A nanobody against a tetratricopeptide repeat protein, change by change

One arginine on the target drew acidic side chains from separate loops of the starting binder, and it made a natural place to begin. It belongs to a tetratricopeptide repeat protein from Steroidobacter, shown here perhaps as a single domain. Such repeats are built from paired helices and often serve as docking surfaces for other proteins.

The target's sequence: MPEPVPAPVVREPTLSPASRALVNQAQIQLQSKNYPVAASSIERALRIEPGNPLLWIELGKVRQAEGNYVQAENMGRKAASMSVNAPRANSAAWSLIAESLRARGKNVQAREAELRAQGVR

The binder was a nanobody, and it started as: QVQLAETGGGLVQPGGARTLSCAASESLLFFSTLGWYRQAPGKPRELVAEIRDNGRTNYGDSLKGRFTISRDNAANTVNLQMNNLAPEDTALYYCNAREYGGSRGPEYWGQGTQVTVSS

Here is the predicted structure of the unmutated complex.
Amino acid sequence: MPEPVPAPVVREPTLSPASRALVNQAQIQLQSKNYPVAASSIERALRIEPGNPLLWIELGKVRQAEGNYVQAENMGRKAASMSVNAPRANSAAWSLIAESLRARGKNVQAREAELRAQGVR
Amino acid sequence: QVQLAETGGGLVQPGGARTLSCAASESLLFFSTLGWYRQAPGKPRELVAEIRDNGRTNYGDSLKGRFTISRDNAANTVNLQMNNLAPEDTALYYCNAREYGGSRGPEYWGQGTQVTVSS
């Protein structure tokens, strides 16, 4: 008898203690609009955990806050590709993509990204 | 299930200060918006403060710069510093968190913590 197909495993990413500290530092700098230092902190965390979609999302948030919507979208797409089995992280990635697209006036694409963030696909 | 737990309420004298804290059972990185709301008896719930994932803050109109929201991603807490409290600030204060998904993302509320300002 063939084995039953197991349900998809949902594995939301977590941050190592070192990456969590760097993300907290980045959030403080983001609130002060010190975008280069905020980005530098996230990039340090990415050297530790390059495959963690949460870090790409956080870097994208810094890019979005400084108005670099093209880079913010690209980082969101990177995170989306890494989060196919992580619905909450995937929703965050598609939300970042949607907001970045809307800021660039790409409203049809932004609406599709919003639907993906809501889990409609 | 995401759980939010408020602390820091209690009785305070007019002109006093108080910090409310909201502990989330999960990483704050999963929330697009974190906030504090309040509800006085017989009144609708109103926004006190919110902080977005990009660091932007928004405050209710009646607060006149007396309140400051902050977040601590390392501690998974959202804090509300309240200064120069007055009797009209007496209310049940609720922590709120919204996940990503635009206006349709899941929303979570704490049980609330009472702040009572009396002479």

Nothing was tested at the bench; structures and binding effects alike were computed by a model. Residues were numbered straight along each chain, not by an antibody scheme.

The arginine was the target's Arg88. In the starting model, the binder's Glu26 in CDR1 and Glu99 in CDR3 both formed salt bridges with it. Nearby, the binder's Asp53 in CDR2 paired with the target's Lys61, while Leu29 and Phe30 in CDR1 covered a greasier patch that included the target's Leu15, Val23 and Leu54. Tyr100 in CDR3 lay over Ser91, Ala92 and Ser95 of the target. Each trial below was compared with the best design so far, called the reference.

Trial 1. The changes were E26A/E99W, in CDR1 and CDR3. Both old glutamates had held the target's Arg88 through salt bridges. Computationally, the binder carrying E26A/E99W bound far less favorably than the reference, which therefore stayed in place. The model settled on no trustworthy placement for the variant, so no new contacts could be read. A likely reason was charge: neither alanine nor tryptophan can offer an arginine a negative partner. The trial could not say which loss mattered more.

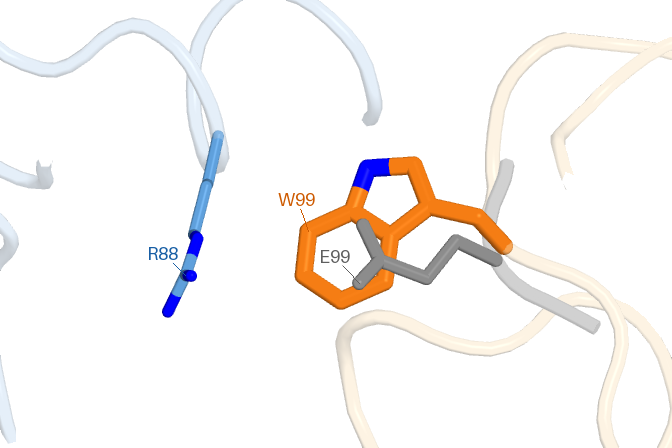
Close-up of E99W, with the old side chain in gray, the new one in orange and the target's Arg88 in blue. Throughout, dashed lines are the polar contacts of just the one model drawn; the text follows the consensus of the predictions, so the two can differ.

Trial 2. The change was L29H, in CDR1. Leu29 had rested against the target's Leu15, Val23 and Glu58. Were the binder to take on L29H, the predicted result would be a plain loss of binding, and the reference was kept. His29 touched only the target's Leu54. Elsewhere, the binder's Phe30 lost its contact with Glu12, and the backbone of Asn73 lost its hydrogen bond to Asn24. Histidine is more polar than leucine, which probably suited it less to the greasy side chains of Leu15 and Val23.

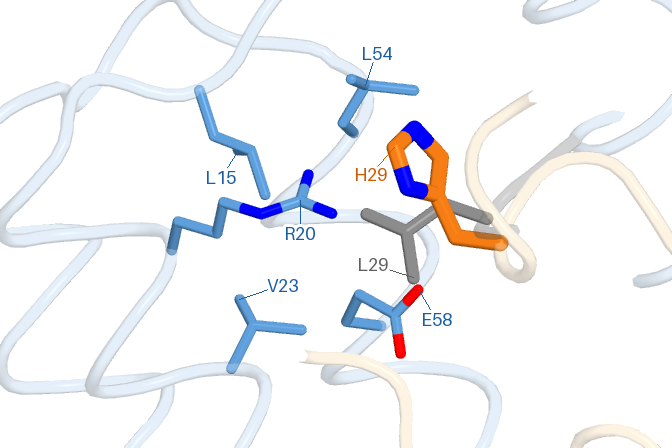
Close-up of L29H, with the target's Leu15, Arg20, Val23, Leu54 and Glu58 drawn.

Trial 3. The changes were F30K/D53S, in CDR1 and CDR2. Phe30 had touched the target's Glu12, Leu54 and Arg88. Asp53 had formed a salt bridge with Lys61 and packed against it, while its backbone made a hydrogen bond to Gln27. What was modeled in this case was F30K/D53S, and it appeared to impair binding to the target severely, so the reference did not move. The variant's position on the target was too uncertain to interpret. One plausible cause was that serine carries no charge to pair with Lys61; the share owed to Lys30 stayed unknown.

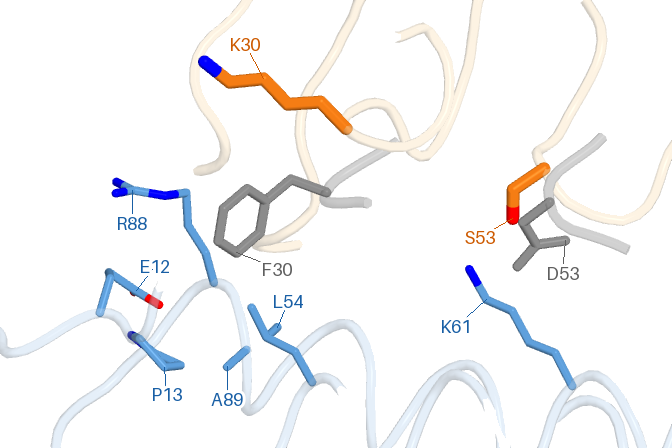
Close-up of F30K and D53S, with the target's Glu12, Pro13, Leu54, Lys61, Arg88 and Ala89 drawn.

Trial 4. The changes were D53S/Y100H, in CDR2 and CDR3. Asp53 had the Lys61 and Gln27 contacts just described. Tyr100 had formed a hydrogen bond to the target's Lys61 and lain against Ser91, Ala92 and Ser95. Seemingly, the D53S/Y100H variant's predicted affinity for the target was lower than the reference's, by a plain margin, and the changes were dropped. His100 kept its packing against Ser91, Ala92 and Ser95, and Ser53 still leaned on Lys61. What disappeared was the salt bridge and the hydrogen bonds to Lys61 and Gln27. The weakened hold on Lys61 probably contributed, though the trial did not separate the two changes.

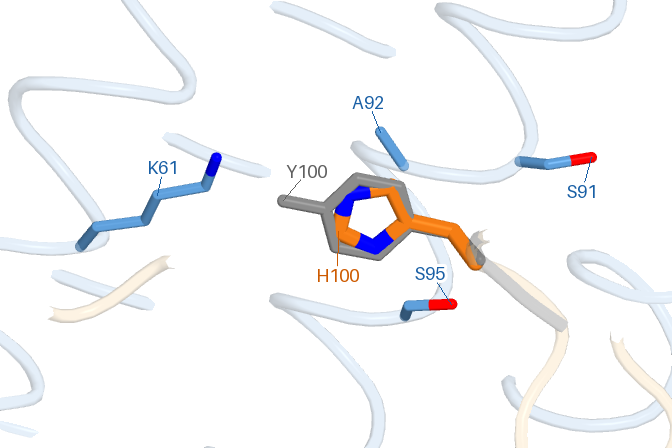
Close-up of Y100H, with the target's Lys61, Ser91, Ala92 and Ser95 drawn.

Trial 5. The change was G102E, in CDR3. Gly102 had made no lasting contact with the target. Computationally, the binder carrying G102E bound far less favorably than the reference, which remained unchanged. Glu102 found no lasting partner either. Elsewhere, the binder's Asp53 now sat close to the target's Glu99, a pairing of like charges, while the backbone of Ala74 gained a hydrogen bond to Arg20. The repulsion between the acids may have cost something, but the contacts did not fully explain so large a drop.

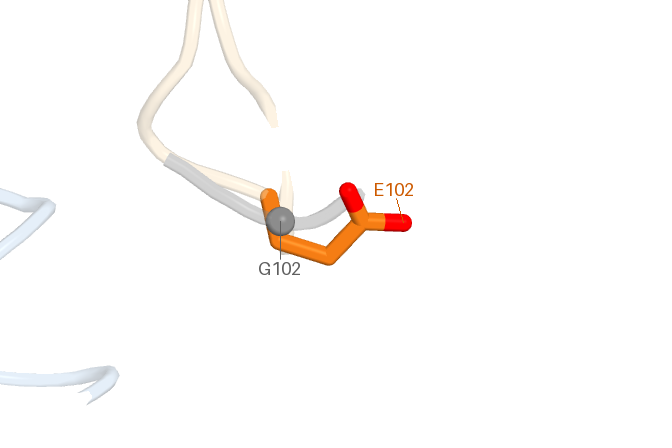
Close-up of G102E, where no target residue is close enough to be drawn.

Trial 6. The change was E99D, in CDR3. Glu99 had formed its salt bridge with the target's Arg88. Were the binder to take on E99D, the predicted result would be a plain improvement in binding, and the design became the new reference. Asp99 kept the salt bridge with Arg88. Around it, the binder's Leu29 also reached Leu54, Phe30 reached Pro13, and Asn73 gained a hydrogen bond to Gln27. The shorter acid preserved the needed charge, and the added contacts elsewhere may account for the gain.

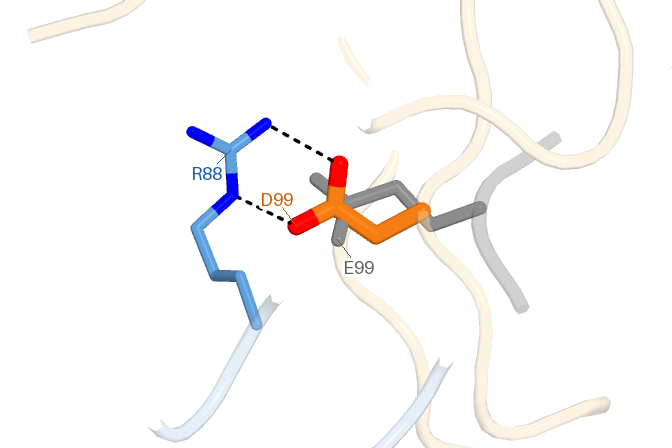
Close-up of E99D, with the target's Arg88 drawn.

Trial 7. The change was Y100I, in CDR3. Tyr100 had still formed its hydrogen bond to the target's Lys61 and packed against Ser91, Ala92 and Ser95. What was modeled in this case was Y100I, and it appeared to impair binding to the target heavily; the reference held. The model gave no dependable placement, so the fate of those contacts was unclear. Isoleucine is greasy but has no side-chain group that can form a hydrogen bond, which probably made it a poor substitute beside a lysine and serines.

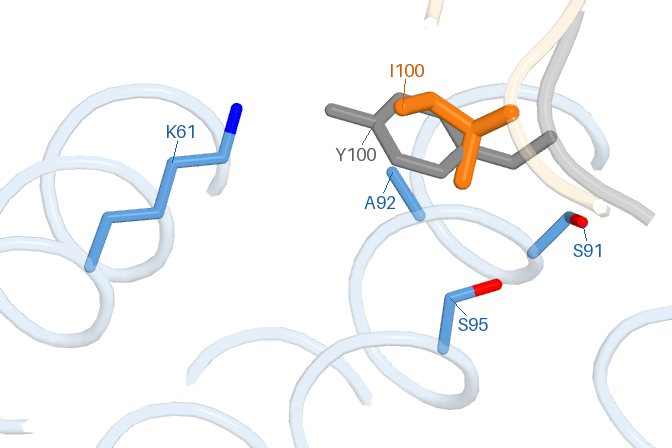
Close-up of Y100I, with the target's Lys61, Ser91, Ala92 and Ser95 drawn.

Trial 8. The changes were L29A/Y100R, in CDR1 and CDR3. Leu29 in the reference had covered the target's Leu15, Val23, Leu54 and Glu58, and Tyr100 had its contacts with Lys61, Ser91, Ala92 and Ser95. Seemingly, the L29A/Y100R variant's predicted affinity for the target was far lower than the reference's, and neither change was carried forward. Again the binder could not be placed with confidence. Arginine brings a positive charge to a position that had faced Lys61, and alanine offers less greasy surface than leucine. Either could have hurt; the pair left their shares unresolved.

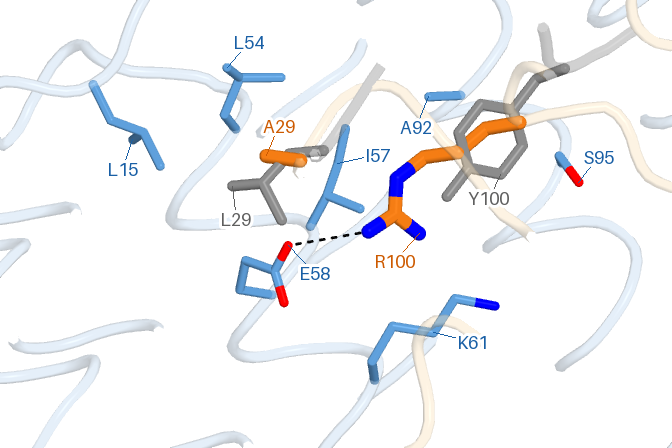
Close-up of L29A and Y100R, with the target's Leu15, Leu54, Ile57, Glu58, Lys61, Ala92 and Ser95 drawn.

Trial 9. The changes were E26W/R104T, in CDR1 and CDR3. Glu26 had formed a salt bridge with the target's Arg88, and Arg104 had packed against Gln118. Computationally, the binder carrying E26W/R104T bound far less favorably than the reference, so the earlier design was retained. No reliable set of new contacts emerged. Tryptophan cannot replace the negative charge that had faced Arg88, a probable part of the loss, but the effect of Thr104 was not isolated.

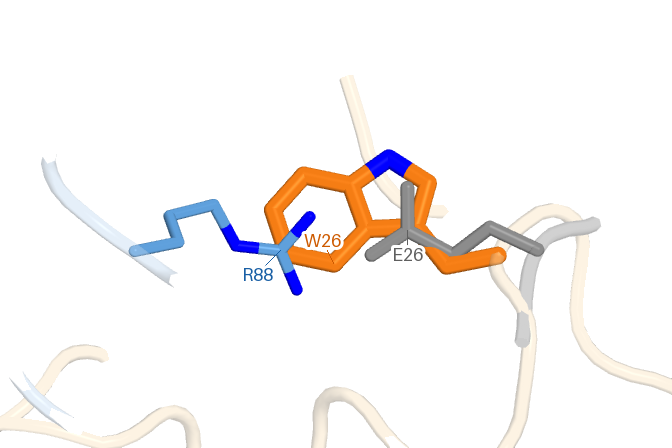
Close-up of E26W, with the variant laid onto the earlier design's pose and the target's Arg88 drawn.

Trial 10. The change was D99V, in CDR3. Asp99 had formed a salt bridge with the target's Arg88. Were the binder to take on D99V, the predicted result would be a large loss of binding, and the reference kept its aspartate. The modeled placement was too doubtful to yield contacts. Here the change stood alone, and the simplest inference was that uncharged valine left Arg88 without one of its acidic partners.

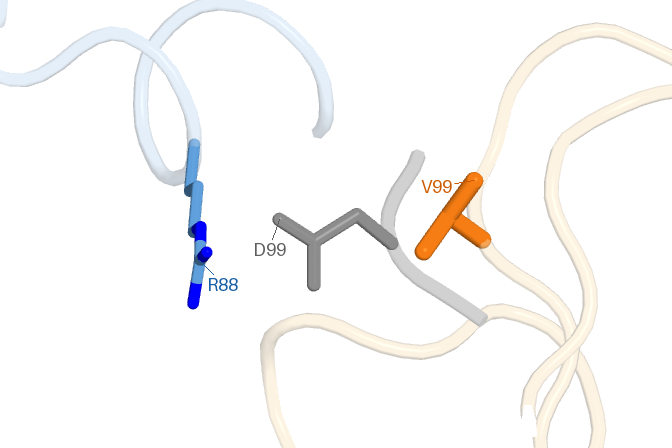
Close-up of D99V, with the target's Arg88 drawn.

Trial 11. The changes were T33S/R104G, in CDR1 and CDR3. Thr33 had made no lasting contact with the target, while Arg104 had packed against Gln118. What was modeled in this case was T33S/R104G, and it appeared to impair binding to the target by a plain margin. The reference was not replaced. Ser33 remained without a lasting contact and Gly104 had none, although the backbone of the binder's Gly101 gained a hydrogen bond to Gln118. Glycine has no side chain to pack with, which may have mattered, but the paired changes left that uncertain.

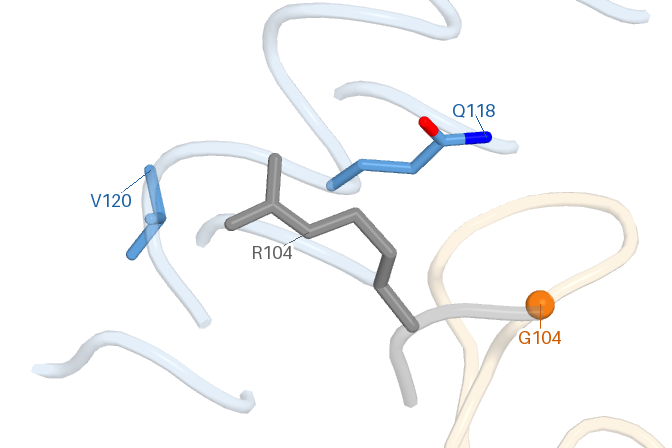
Close-up of R104G, with the target's Gln118 and Val120 drawn.

Trial 12. The change was N54F, in CDR2. Asn54 had made no lasting contact with the target. Seemingly, the N54F variant's predicted affinity for the target was plainly higher than the reference's, and Phe54 was carried forward. The new side chain packed against the target's Lys61, Gln64 and Ala65. A large aromatic ring probably found surface there that the smaller, polar asparagine had left unused.

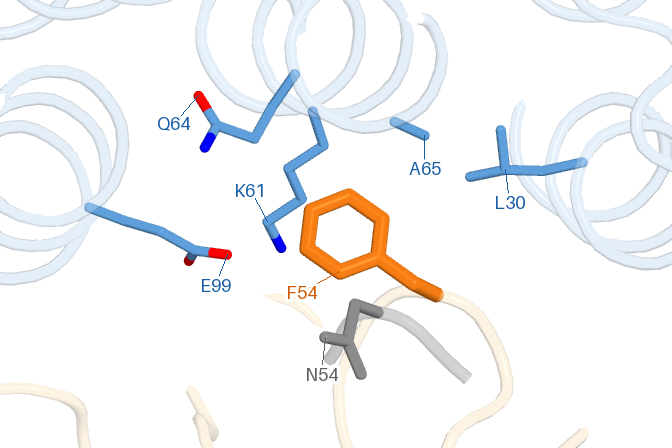
Close-up of N54F, with the target's Leu30, Lys61, Gln64, Ala65 and Glu99 drawn.

Trial 13. The changes were F54Y/G102S, in CDR2 and CDR3. Phe54 had packed against the target's Lys61, Gln64 and Ala65, while Gly102 had no lasting contact. Computationally, the binder carrying F54Y/G102S bound plainly more favorably than the reference, and it took over that role. Tyr54 kept the earlier contacts, added packing against Leu30 and Glu99, and formed a hydrogen bond to Glu99. Ser102 packed against Gln118. Tyrosine keeps an aromatic ring and adds a polar hydroxyl, a likely advantage beside Glu99, but the gain belonged to the pair.

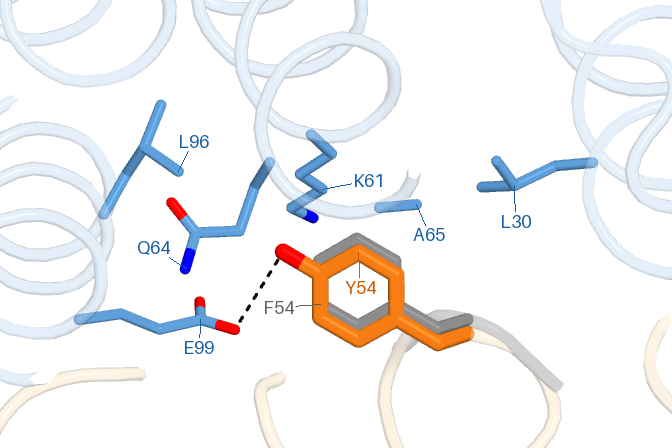
Close-up of F54Y, with the target's Leu30, Lys61, Gln64, Ala65, Leu96 and Glu99 drawn.

Trial 14. The change was D53A, in CDR2. Asp53 had packed against the target's Lys61 and formed a salt bridge with it. Were the binder to take on D53A, the predicted result would be a large loss of binding, and the reference stood. The whole binder shifted on the target. Ala53 made only a faint contact with Ser95, and the binder's Leu29 lost its packing against Leu15, Val23 and Leu54. Alanine has no charge with which to hold Lys61, so losing that anchor probably helped to unsettle the pose.

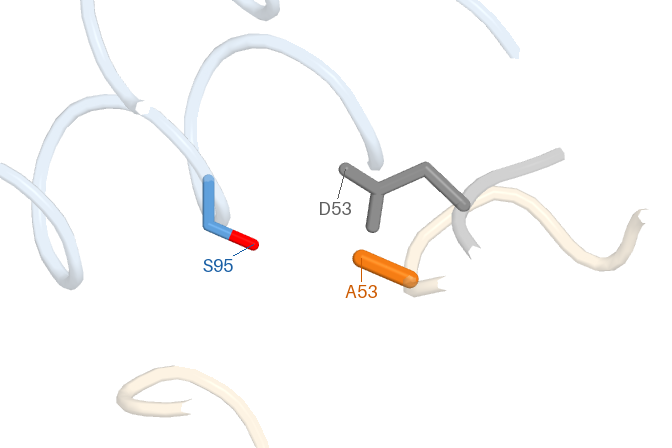
Close-up of D53A, with the old binder laid onto the new pose and the target's Ser95 drawn.

Trial 15. The changes were F31L/Y108Q, in CDR1 and CDR3. Phe31 and Tyr108 had each made only slight contact with the target's Arg88. What was modeled in this case was F31L/Y108Q, and it appeared to impair binding to the target severely; both changes were set aside. Leu31 still grazed Arg88, but Gln108 had no lasting contact. The binder's Tyr54 gained packing against Leu96, and its Arg56 gained a salt bridge with Glu99. Against that, Phe30 lost Pro13, Asn73 lost its packing against Asn24, and the backbone of Ala74 lost its hydrogen bond to Arg20. This mixture did not explain the size of the drop.

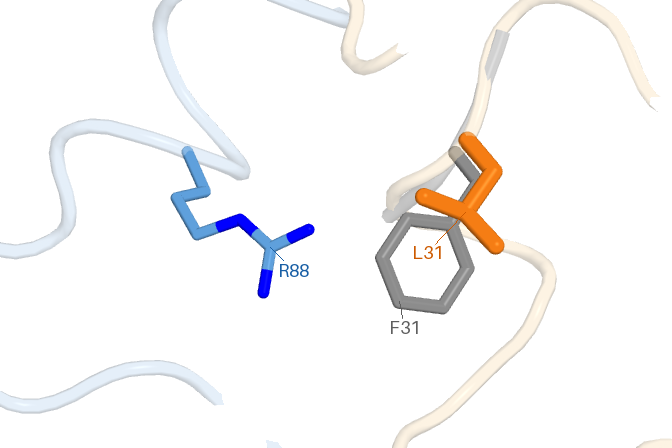
Close-up of F31L, with the target's Arg88 drawn.

Trial 16. The changes were D53V/D99N, in CDR2 and CDR3. Asp53 had held the target's Lys61, and Asp99 had held Arg88, both through salt bridges. Seemingly, the D53V/D99N variant's predicted affinity for the target was far lower than the reference's, which stayed as it was. The model could not settle the variant's position. Valine and asparagine are both uncharged, so the likely cost was the loss of negative partners for Lys61 and Arg88, though not in known proportions.

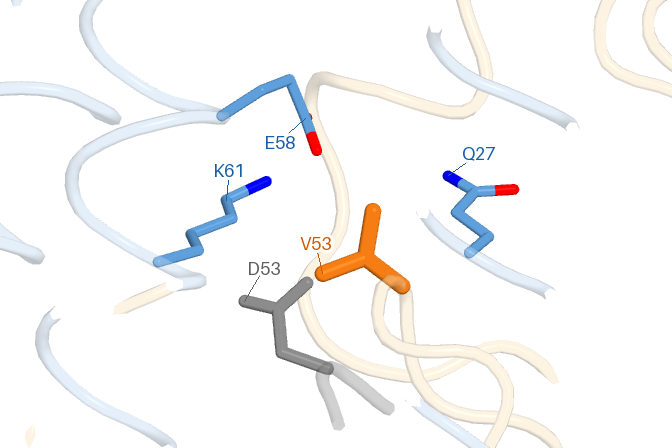
Close-up of D53V, with the target's Gln27, Glu58 and Lys61 drawn.

Trial 17. The change was D53W, in CDR2. Asp53 had packed against the target's Lys61 and formed its salt bridge there. Computationally, the binder carrying D53W bound far less favorably than the reference, and the aspartate was kept. The variant gave no placement firm enough to read. Tryptophan has ample surface but no negative charge, which was probably the wrong exchange beside Lys61.

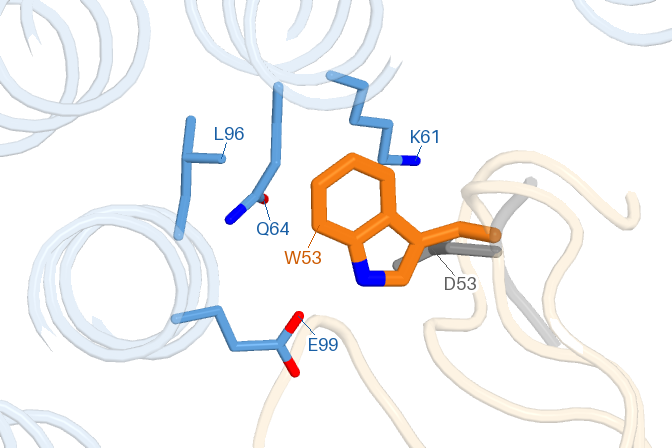
Close-up of D53W, with the target's Lys61, Gln64, Leu96 and Glu99 drawn.

The overall best was the design from trial 13. It differed from the start by N54Y/E99D/G102S, and its predicted binding was far better. Its sequence: QVQLAETGGGLVQPGGARTLSCAASESLLFFSTLGWYRQAPGKPRELVAEIRDYGRTNYGDSLKGRFTISRDNAANTVNLQMNNLAPEDTALYYCNARDYGSSRGPEYWGQGTQVTVSS

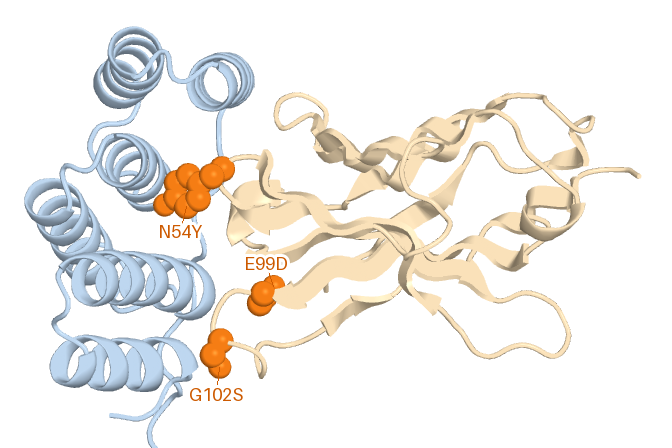
The whole final complex, with the target in pale blue, the binder in pale orange and the side chains that differ from the start as orange spheres.

What did this target want from a binder? Above all, the predictions favored negative charge opposite its basic residues. Binder position 53 called for aspartate facing Lys61: alanine and tryptophan each failed alone, and serine and valine fared poorly in pairs. Position 99 called for an acid facing Arg88, with aspartate preferred to glutamate and valine a clear failure. Glutamate at 26 appeared to serve the same arginine, though it was only ever changed alongside another residue.

Next came aromatic surface. At position 54, phenylalanine improved on asparagine by itself, and tyrosine did well together with Ser102, beside Leu30, Lys61, Gln64, Ala65 and Glu99 of the target. At position 100, tyrosine was best kept: isoleucine failed alone, while histidine and arginine fared poorly in pairs. Position 29 favored leucine against Leu15, Val23 and Leu54; histidine was worse alone, and alanine failed only in company. Phe30 seemed useful on the same greasy patch, but its one replacement, lysine, was tested in a pair.

At position 102, the predictions warned against glutamate and tolerated serine within the best pair. Arg104 was probably worth keeping, with less certainty, since both of its replacements came with other changes. The broad advice was to keep the acids facing Lys61 and Arg88, add aromatic surface at position 54, and avoid trading a charged anchor for bulk or grease.